Mutating an antibody Fv against a DUF4160 protein

The target is a DUF4160 domain-containing protein from the Bacteroidota/Chlorobiota group.

Target sequence: MPKLLIIGKFVFTIFSADIEEKRRHVHIISKKGRKYIVAKIWLEPNIEVEKTGNFSKEEINTILKLIEENSVIINEQLDLFYKGEKVKSIKLK

Starting Fv, numbered sequentially along each chain: VH: EVQLQQSGAEIVRSGASVKLSCAASGFPVIDLLVHWVKQRPEQGLEWIGWILLEANYAAYAPKFQGKATMTADTSSNTAYLQLSRLTSEDTAVYFCNGIPQKSEDDGEEYWGQGTTLTVSS VL: DVLMTQTPLSLPVSLGDQASISCRSSQSLVDDDGDDQLEWYLQKPGQSPKLLIYKASERVSGVPDRFSGSGSGTDFTLKISRVEAEDLGVYYCFQNNKLPKTFGGGTKLEIK

Co-folded model of the target and the binder:
């Protein structure tokens, strides 16, 4: 499971099993104490929440803003993934 | 009632592989974070890794990278630990632990009873 | 890796005594939410580990109030105010803050 982008507590990723999914999306994973919560967000045709994954409404709003602000990096990382190339995680503050 | 039932004791030759199982009942395995833990008497408890089936995502301790493979099967509601290229160092009791991801109780967890693996030369 | 150091390795007690077990981590266990991700487990002979305390001080439902956890950052303590026979076994601290997750070496609580 390649990590595309890390921003604070949010890990933006794509699952290796998703290589056959043609509609672009990302998963967001965050550690919540003893639990890991996972959201799924479509990137095309528009940014659309598929699963909120136990993230709060405020957290989802933050995630959506981060996706918009970082769409170029995310799509470049997804391009590497779909080409079968190694994706190196990018960490932002 | 939620239970994690692990497979029975195994005696396996050095160099072979083994697949240990952890069957969940009373709860869908897809909603668990499943940890695997190794215990040898002289070395205490060792964390192998965890798998989150919802995300098809696993993390391994570096010591177990290439040694252990964690999987799960929603149709049988079972988590698995496969250990490869067995040596005497792999002789241990292996536990599974499940943490419900949707529980409001942050301390809720379930343990399997442990599976004893003996690696013979 | 986060190194977890437990002391003592063996703690002989009489029933009714207070017991105190120390756990120190090589790195801070404070997570992004400000919580100490330190857990305490008891393992009785022939049994699976049982969670007693999470987030350094939060007692699991059903665990007697004679068990208390304290500390923060890198220095943690488990106290048992009046040891009972059912409390005997090996106590492990466990950090759930950084990968890989790591256990302390264990403290055997046993009768003098």
């Amino acid at each position: 499971m390649p990590k595309l982008l890390i921003i604070g507590k949010f890990v933006f990723t794509i699952f290796s099993a998703d290589i056959e999914e043609k509609r672009r999306h990302v998963h967001i994973i965050s550690k919540k104490g003893r639990k890991y919560i996972v959201a799924k967000i479509w990137l095309e045709p528009n940014i659309e929440v598929e699963k909120t994954g136990n993230f709060s409404k405020e957290e989802i709003n933050t995630i959506l803003k981060l996706i918009e602000e970082n769409s170029v990096i995310i799509n470049e990382q997804l391009d590497l993934f779909y080409k079968g190339e190694k994706v190196k995680s990018i960490k932002l503050k | 009632e939620v239970q994690l039932q692990q497979s029975g004791a195994e005696i396996v030759r050095s160099g072979a592989s083994v697949k240990l199982s952890c069957a969940a009942s009373g709860f869908p395995v897809i909603d668990l974070l499943v940890h695997w833990v190794k215990q040898r008497p002289e070395q205490g408890l060792e964390w192998i890794g965890w798998i989150l089936l919802e995300a098809n995502y696993a993390a391994y301790a570096p010591k177990f990278q290439g040694k252990a493979t964690m999987t799960a099967d929603t149709s049988s509601n079972t988590a698995y630990l496969q250990l490869s290229r067995l040596t005497s160092e792999d002789t241990a009791v292996y536990f599974c632990n499940g943490i419900p991801q949707k529980s409001e109780d942050d301390g809720e967890e379930y343990w399997g009873q442990g599976t004893t693996l003996t690696v013979s030369s | 890796d986060v190194l977890m150091t437990q002391t003592p390795l063996s703690l002989p007690v009489s029933l009714g005594d207070q017991a105190s077990i120390s756990c120190r981590s090589s790195q801070s266990l404070v997570d992004d939410d400000g919580d100490d991700q330190l857990e305490w487990y008891l393992q009785k002979p022939g049994q699976s580990p049982k969670l007693l305390i999470y987030k350094a001080s939060e007692r699991v439902s059903g665990v007697p109030d004679r068990f208390s956890g304290s500390g923060s950052g890198t220095d943690f303590t488990l106290k048992i105010s009046r040891v009972e026979a059912e409390d005997l076994g090996v106590y492990y601290c466990f950090q759930n803050n950084k990968l890989p997750k790591t256990f302390g070496g264990g403290t055997k609580l046993e009768i003098k």

However plausible they look, the structures and binding effects described here are computed, not measured.

What does heavy-chain S103D do together with light-chain N96H/L99I?

Prediction: Affinity is expected to stay about the same, so the starting design is kept. In CDR-L3, H96 gains contacts with target K31 and R34 but loses a hydrogen bond to target G33, while position 99 has no steady contact either way. In CDR-H3, D103 loses a backbone hydrogen bond to target K35. Gains and losses may cancel.

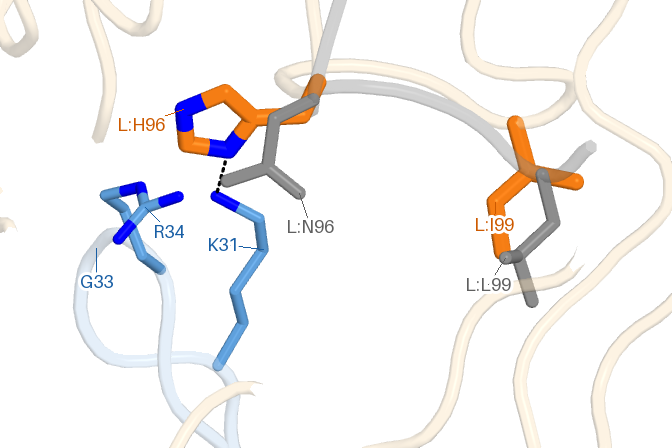
Light-chain N96H/L99I with target K31, G33 and R34, showing old side chains in gray, new ones in orange and target residues in blue. In every panel, a dashed line is a polar contact in that particular model; a bond that most other predictions lack is treated as absent in the text.

How does heavy-chain Y57I/S103N compare with the start?

Prediction: The modelled interface is about as good, and neither mutation is kept. In CDR-H2, isoleucine preserves tyrosine's hydrophobic contacts with target M1 and I29. N103 adds a hydrogen bond to target K35 without evident net benefit.

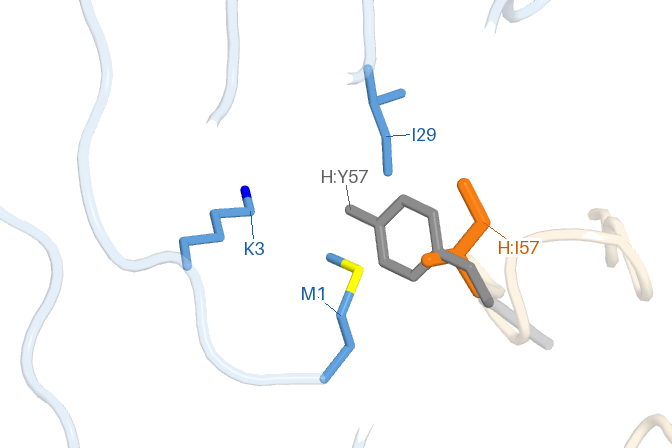
Heavy-chain Y57I with target M1, K3 and I29.

What follows from heavy-chain A55H/Q101Y/D105N?

Prediction: Predicted affinity hardly moves, and the start stands. The larger H55 in CDR-H2 reaches target V38 as well as F15, but Y101 in CDR-H3 loses glutamine's hydrogen bond to the backbone of target Y36, perhaps offsetting that gain. Heavy-chain position 105 remains peripheral.

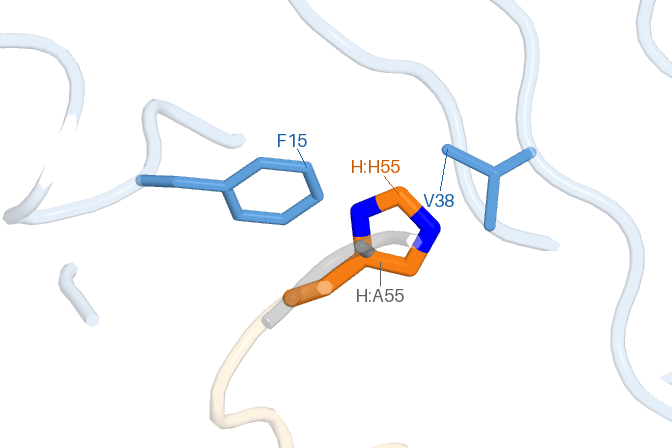
Heavy-chain A55H with target F15 and V38.

What happens with heavy-chain Y57G/G107A?

Prediction: No real change in affinity is expected, and the pair is dropped. G57 gives up target I29 and only grazes M1, while the backbone of A107 hydrogen-bonds to target R34. The tyrosine ring seems dispensable in this setting, though the new bond could mask its loss.

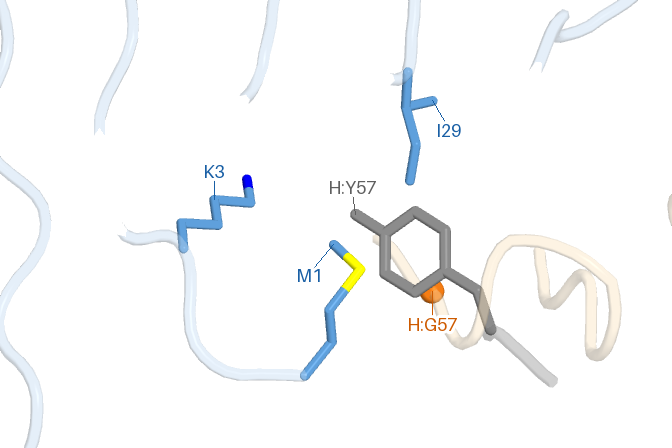
Heavy-chain Y57G with target M1, K3 and I29.

How does heavy-chain A55S/D106Y fare?

Prediction: The modelled interface holds level, leaving the start in place. S55 still touches target F15. In CDR-H3, Y106 trades aspartate's salt bridge to target K35 for packing against K32 and K35. An aromatic ring can lie along lysine's hydrocarbon stem, which may make up for the lost charge pair.

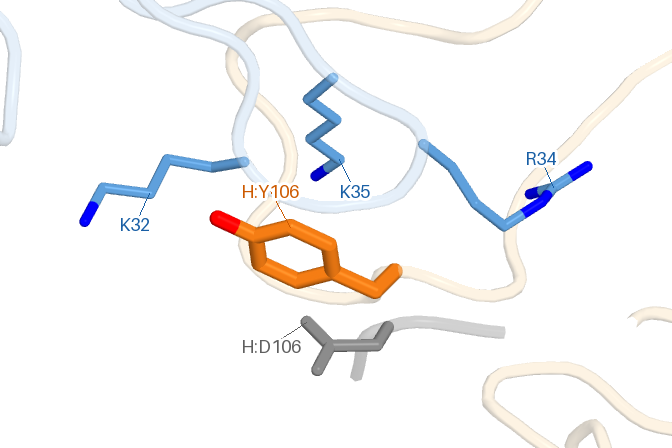
Heavy-chain D106Y with target K32, R34 and K35.

What about heavy-chain G107L with light-chain Q37R?

Prediction: Predicted affinity is similar, and nothing carries forward. L107 forms a backbone hydrogen bond to target R34. In CDR-L1, R37 still rests against target G33 but brings a positive charge near K31, a repulsion that may counter the added bond.

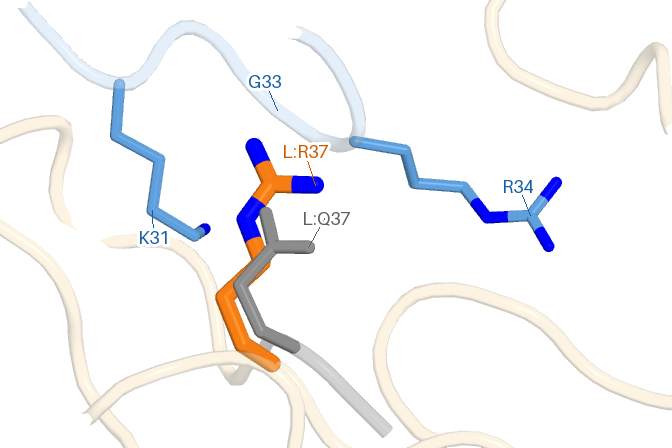
Light-chain Q37R with target K31, G33 and R34.

What comes of heavy-chain L52F/Y57F with light-chain D32S?

Prediction: Affinity is expected to be much the same, so the start remains the best design so far. F57 keeps target M1 and exchanges I29 for K3 and Y36, apparently an even trade. Heavy-chain F52 and light-chain S32, like the residues they replace, merely brush the target.

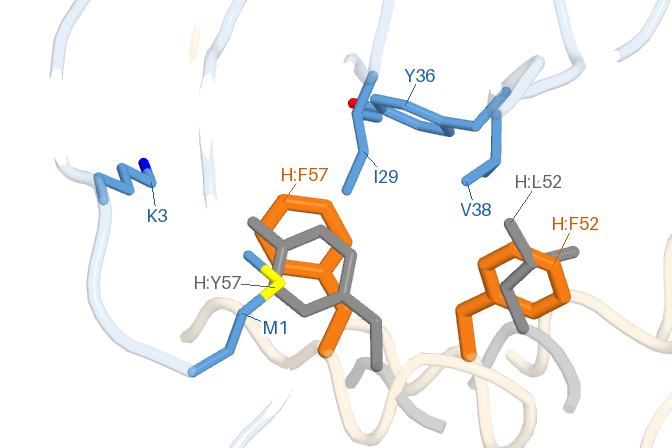
Heavy-chain L52F/Y57F with target M1, K3, I29, Y36 and V38.

What is the effect of heavy-chain W50R with light-chain Q37F/Y54F?

Prediction: The modelled interface improves, making this the best design so far. In CDR-H2, R50 lies against target Y36 as tryptophan does and also hydrogen-bonds to it, since arginine combines a long stem with a polar tip. Light-chain F37 and framework residue F54 keep their contacts with target G33 and R34, respectively, using less polar side chains, although light-chain N96 loses its hydrogen bond to G33. The new bond to Y36 plausibly helps, but no mutation is tested alone.

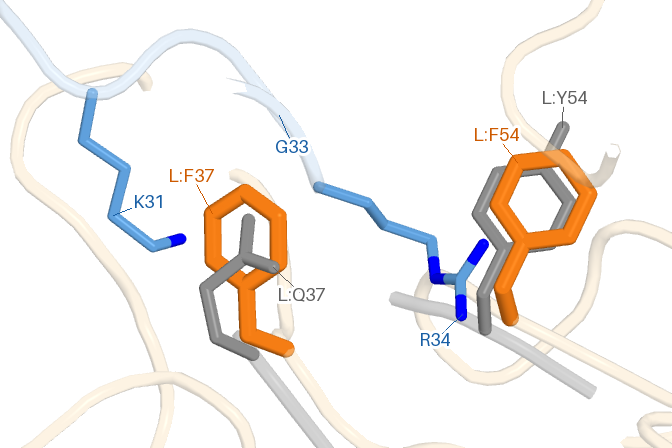
Light-chain Q37F/Y54F with target K31, G33 and R34.

On this new background, what does heavy-chain L33F/I99V/E109S do?

Prediction: It is expected to reduce affinity sharply and is discarded. In CDR-H3, S109 cannot replace glutamate's salt bridge to target R34. F33 in CDR-H1 still meets target Y36, though heavy-chain L52 no longer does, and position 99 stays marginal. The missing salt bridge is the likeliest cause.

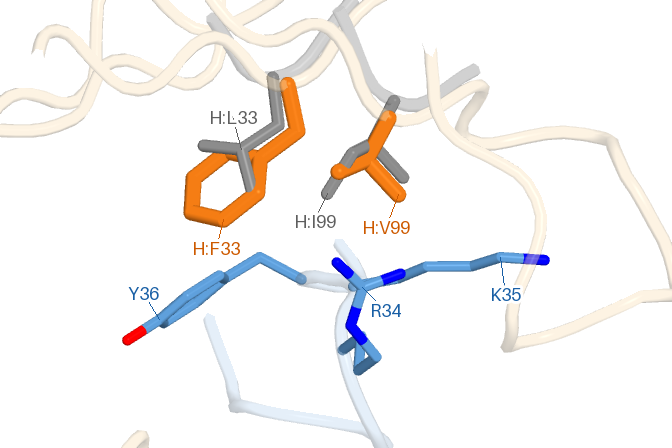
Heavy-chain L33F/I99V with target R34, K35 and Y36.

Where does heavy-chain R50N/D105Y lead?

Prediction: Predicted affinity is lower, so R50 and D105 stay. Asparagine seems too short to reach target Y36, losing both the packing and the hydrogen bond, and neighbouring CDR-H2 residues shed contacts with target M1, F15 and Y36. Position 105 only skims target K35 before and after.

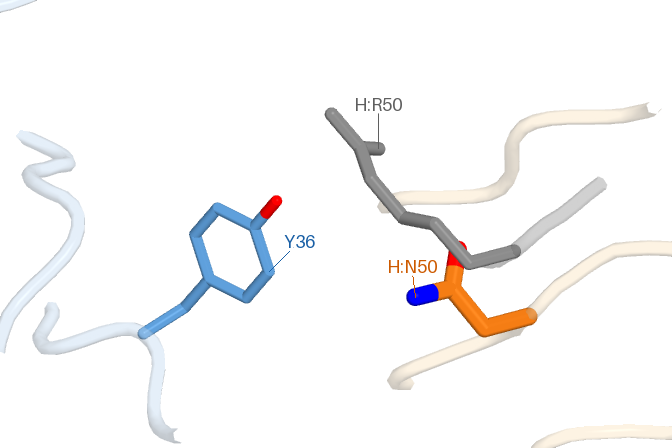
Heavy-chain R50N with target Y36.

How does the interface respond to heavy-chain Y57E/E109Q?

Prediction: The modelled interface deteriorates badly, and the pair is rejected. In the best design so far, heavy-chain Y57 spans target M1, K3, I29 and Y36. E57 keeps M1 and forms a salt bridge with K3, but loses the rest. Q109 has glutamate's size without its charge and loses the salt bridge to target R34. Either loss could contribute.

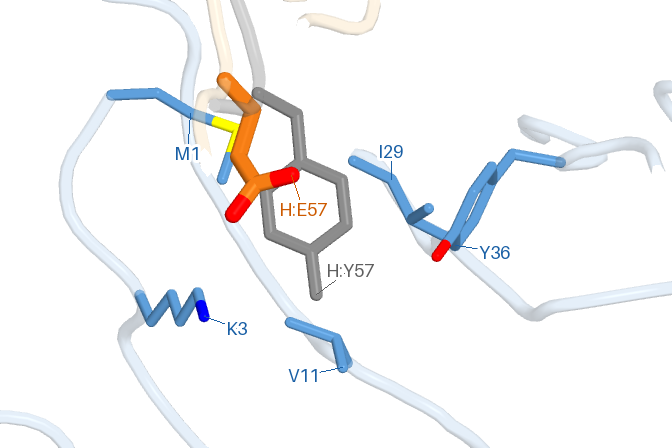
Heavy-chain Y57E with target M1, K3, V11, I29 and Y36.

What if heavy-chain R50W/Y57H is combined with light-chain F37Q?

Prediction: The combination is expected to reduce affinity and is not kept. W50 lacks the hydrogen bond to target Y36, and the smaller H57 retains only target M1. Light-chain Q37 still touches target G33, and light-chain N96 regains its hydrogen bond there, apparently too little to compensate.

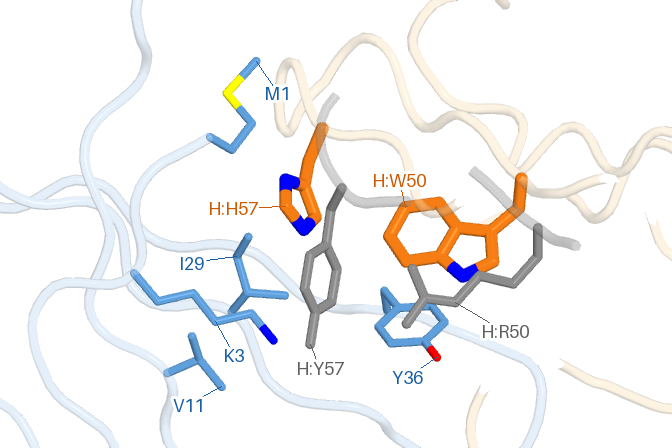
Heavy-chain R50W/Y57H with target M1, K3, V11, I29 and Y36.

What results from heavy-chain R50W/Y57F/E109Q?

Prediction: Predicted affinity is far lower, and the best design so far stands. The hydrogen bond to target Y36 disappears, F57 holds only target M1, and Q109 forfeits the salt bridge to target R34. The CDR-H2 losses resemble those of the previous design, so the steeper fall suggests a role for heavy-chain E109.

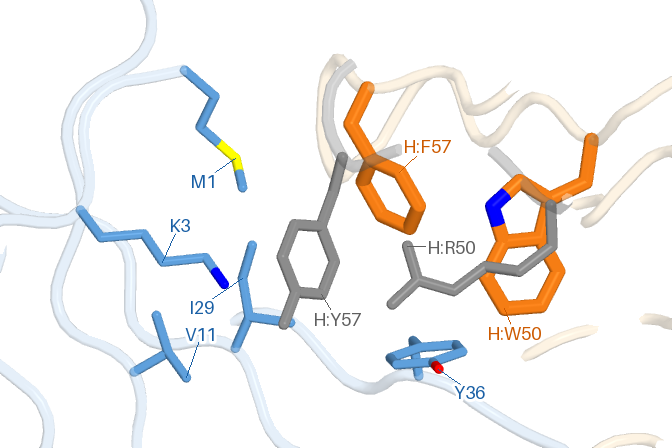
Heavy-chain R50W/Y57F with target M1, K3, V11, I29 and Y36.

How does heavy-chain E104P fare alongside light-chain F37L?

Prediction: The pair is expected to enhance affinity, and both mutations join the best design so far. The contacts do not explain why: L37 sits against target G33 as phenylalanine does, and heavy-chain position 104 still only grazes target K35. Proline restricts the backbone and might steady CDR-H3, but that is conjecture.

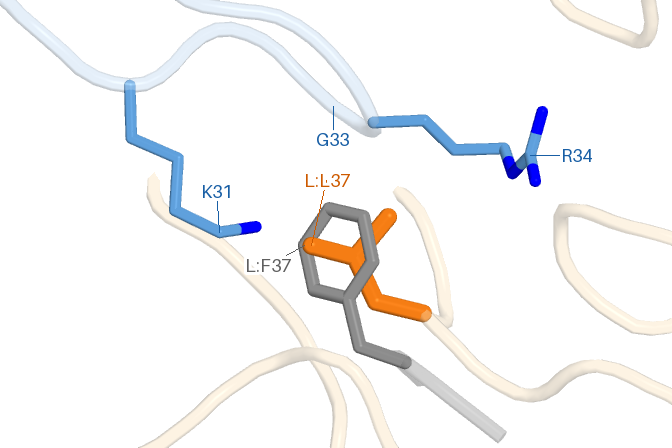
Light-chain F37L with target K31, G33 and R34.

From there, what does heavy-chain R50W/P104E/E109D bring?

Prediction: The modelled interface deteriorates greatly, so none of these is adopted. W50 loses the hydrogen bond to target Y36, heavy-chain Y57 also parts from Y36, and E104 remains peripheral. D109 keeps the salt bridge to target R34, so a lost charge pair cannot be the reason here. The shorter aspartate may bridge with poorer geometry, or the two reversions may account for the drop.

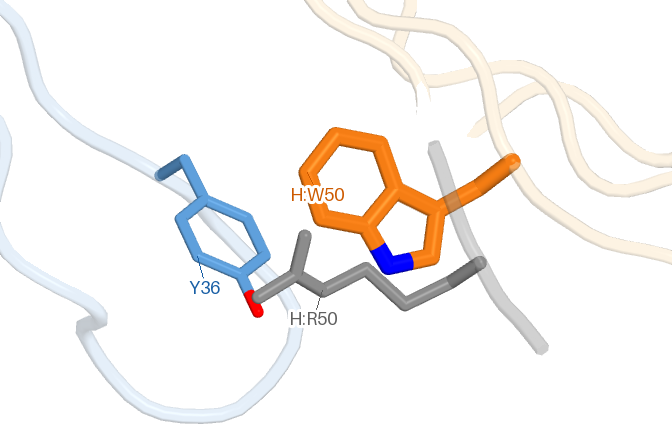
Heavy-chain R50W with target Y36.

And heavy-chain R50W with light-chain F54Y/K101L?

Prediction: Predicted affinity is lower, and the mutations are set aside. In CDR-L3, L101 removes a positive charge near target K31 but makes no lasting contact, while light-chain Y54 still lies against target R34. W50 again lacks the hydrogen bond to target Y36, and heavy-chain Y57 loses that residue too, which may outweigh any relief from repulsion.

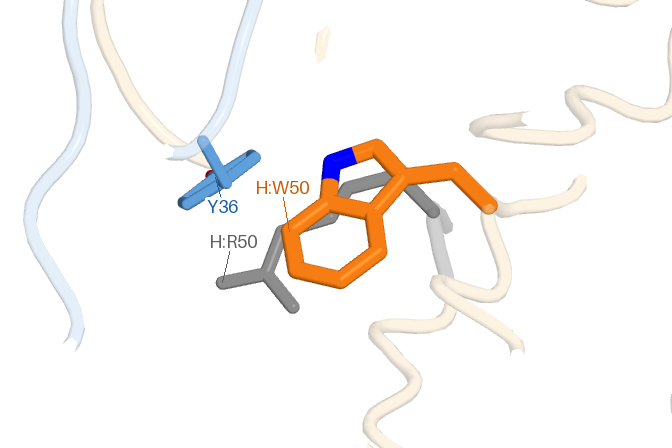
Heavy-chain R50W with target Y36.

What does heavy-chain A55Y/S103E/D105Y change?

Prediction: It is expected to reduce affinity and is not carried forward. Y55 adds target V38 to its contact with F15, E103 keeps the backbone hydrogen bond to target K35, and Y105 forms another. These contacts do not account for the decline, a reminder that more contact need not mean higher predicted affinity.

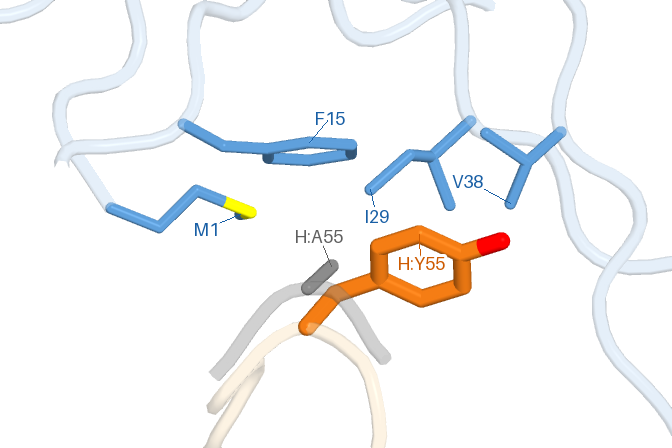
Heavy-chain A55Y with target M1, F15, I29 and V38.

How does heavy-chain Y57I/D106W turn out?

Prediction: Predicted affinity is much lower, and the pair is dropped. I57 keeps target M1 but loses K3, I29 and Y36. W106 retains the backbone hydrogen bond to target R34 and swaps the salt bridge with K35 for packing against K32. Y57I and D106Y are each tolerated in combinations on the starting design, so the cost here may reflect tyrosine 57's now broader reach, tryptophan's bulk, or both.

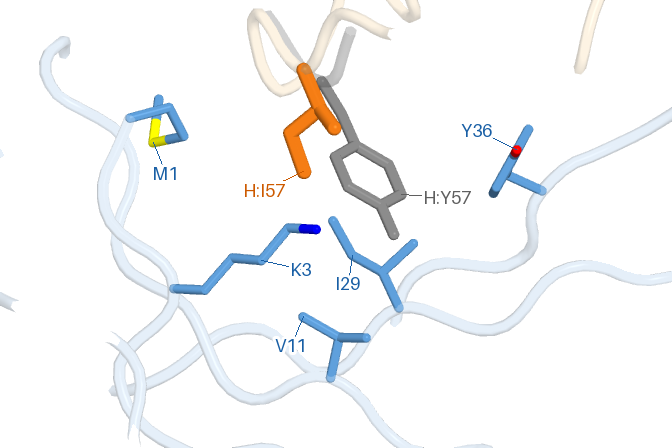
Heavy-chain Y57I with target M1, K3, V11, I29 and Y36.

The best design overall carries heavy-chain W50R/E104P and light-chain Q37L/Y54F. Its predicted affinity is far higher than that of the start, and its interface is modelled with confidence.

Final Fv: VH: EVQLQQSGAEIVRSGASVKLSCAASGFPVIDLLVHWVKQRPEQGLEWIGRILLEANYAAYAPKFQGKATMTADTSSNTAYLQLSRLTSEDTAVYFCNGIPQKSPDDGEEYWGQGTTLTVSS VL: DVLMTQTPLSLPVSLGDQASISCRSSQSLVDDDGDDLLEWYLQKPGQSPKLLIFKASERVSGVPDRFSGSGSGTDFTLKISRVEAEDLGVYYCFQNNKLPKTFGGGTKLEIK

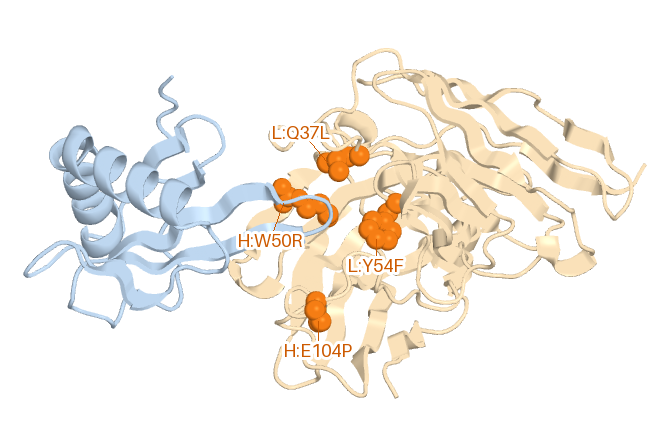
The whole final complex, with the target in pale blue, the binder in pale orange and the side chains that differ from the start as orange spheres.

What, then, does this target want from a binder? The predictions favor acidic side chains facing its basic stretch from K31 to K35. Heavy-chain E109 and light-chain E39 pair with target R34, and heavy-chain D106 pairs with target K35, supported by hydrogen bonds from heavy-chain Q101 and S103. Nonpolar light-chain L37 and F54 sit well against target G33 and R34, and heavy-chain P104 accompanies a gain, though their separate contributions are unknown.

Around target Y36, the predictions favor heavy-chain R50, which both packs and hydrogen-bonds, flanked by heavy-chain L33 and L52. With R50 present, they favor tyrosine at heavy-chain 57, reaching across target M1, K3, I29 and Y36. A small alanine at heavy-chain 55 suffices against target F15.

The predictions argue most strongly against replacing heavy-chain E109, even with aspartate, since every design that does so falls steeply, although each carries other mutations too. They also disfavor giving up heavy-chain R50, shrinking heavy-chain Y57 once R50 is in place, and adding bulky rings at the edge of the interface merely to gain contacts.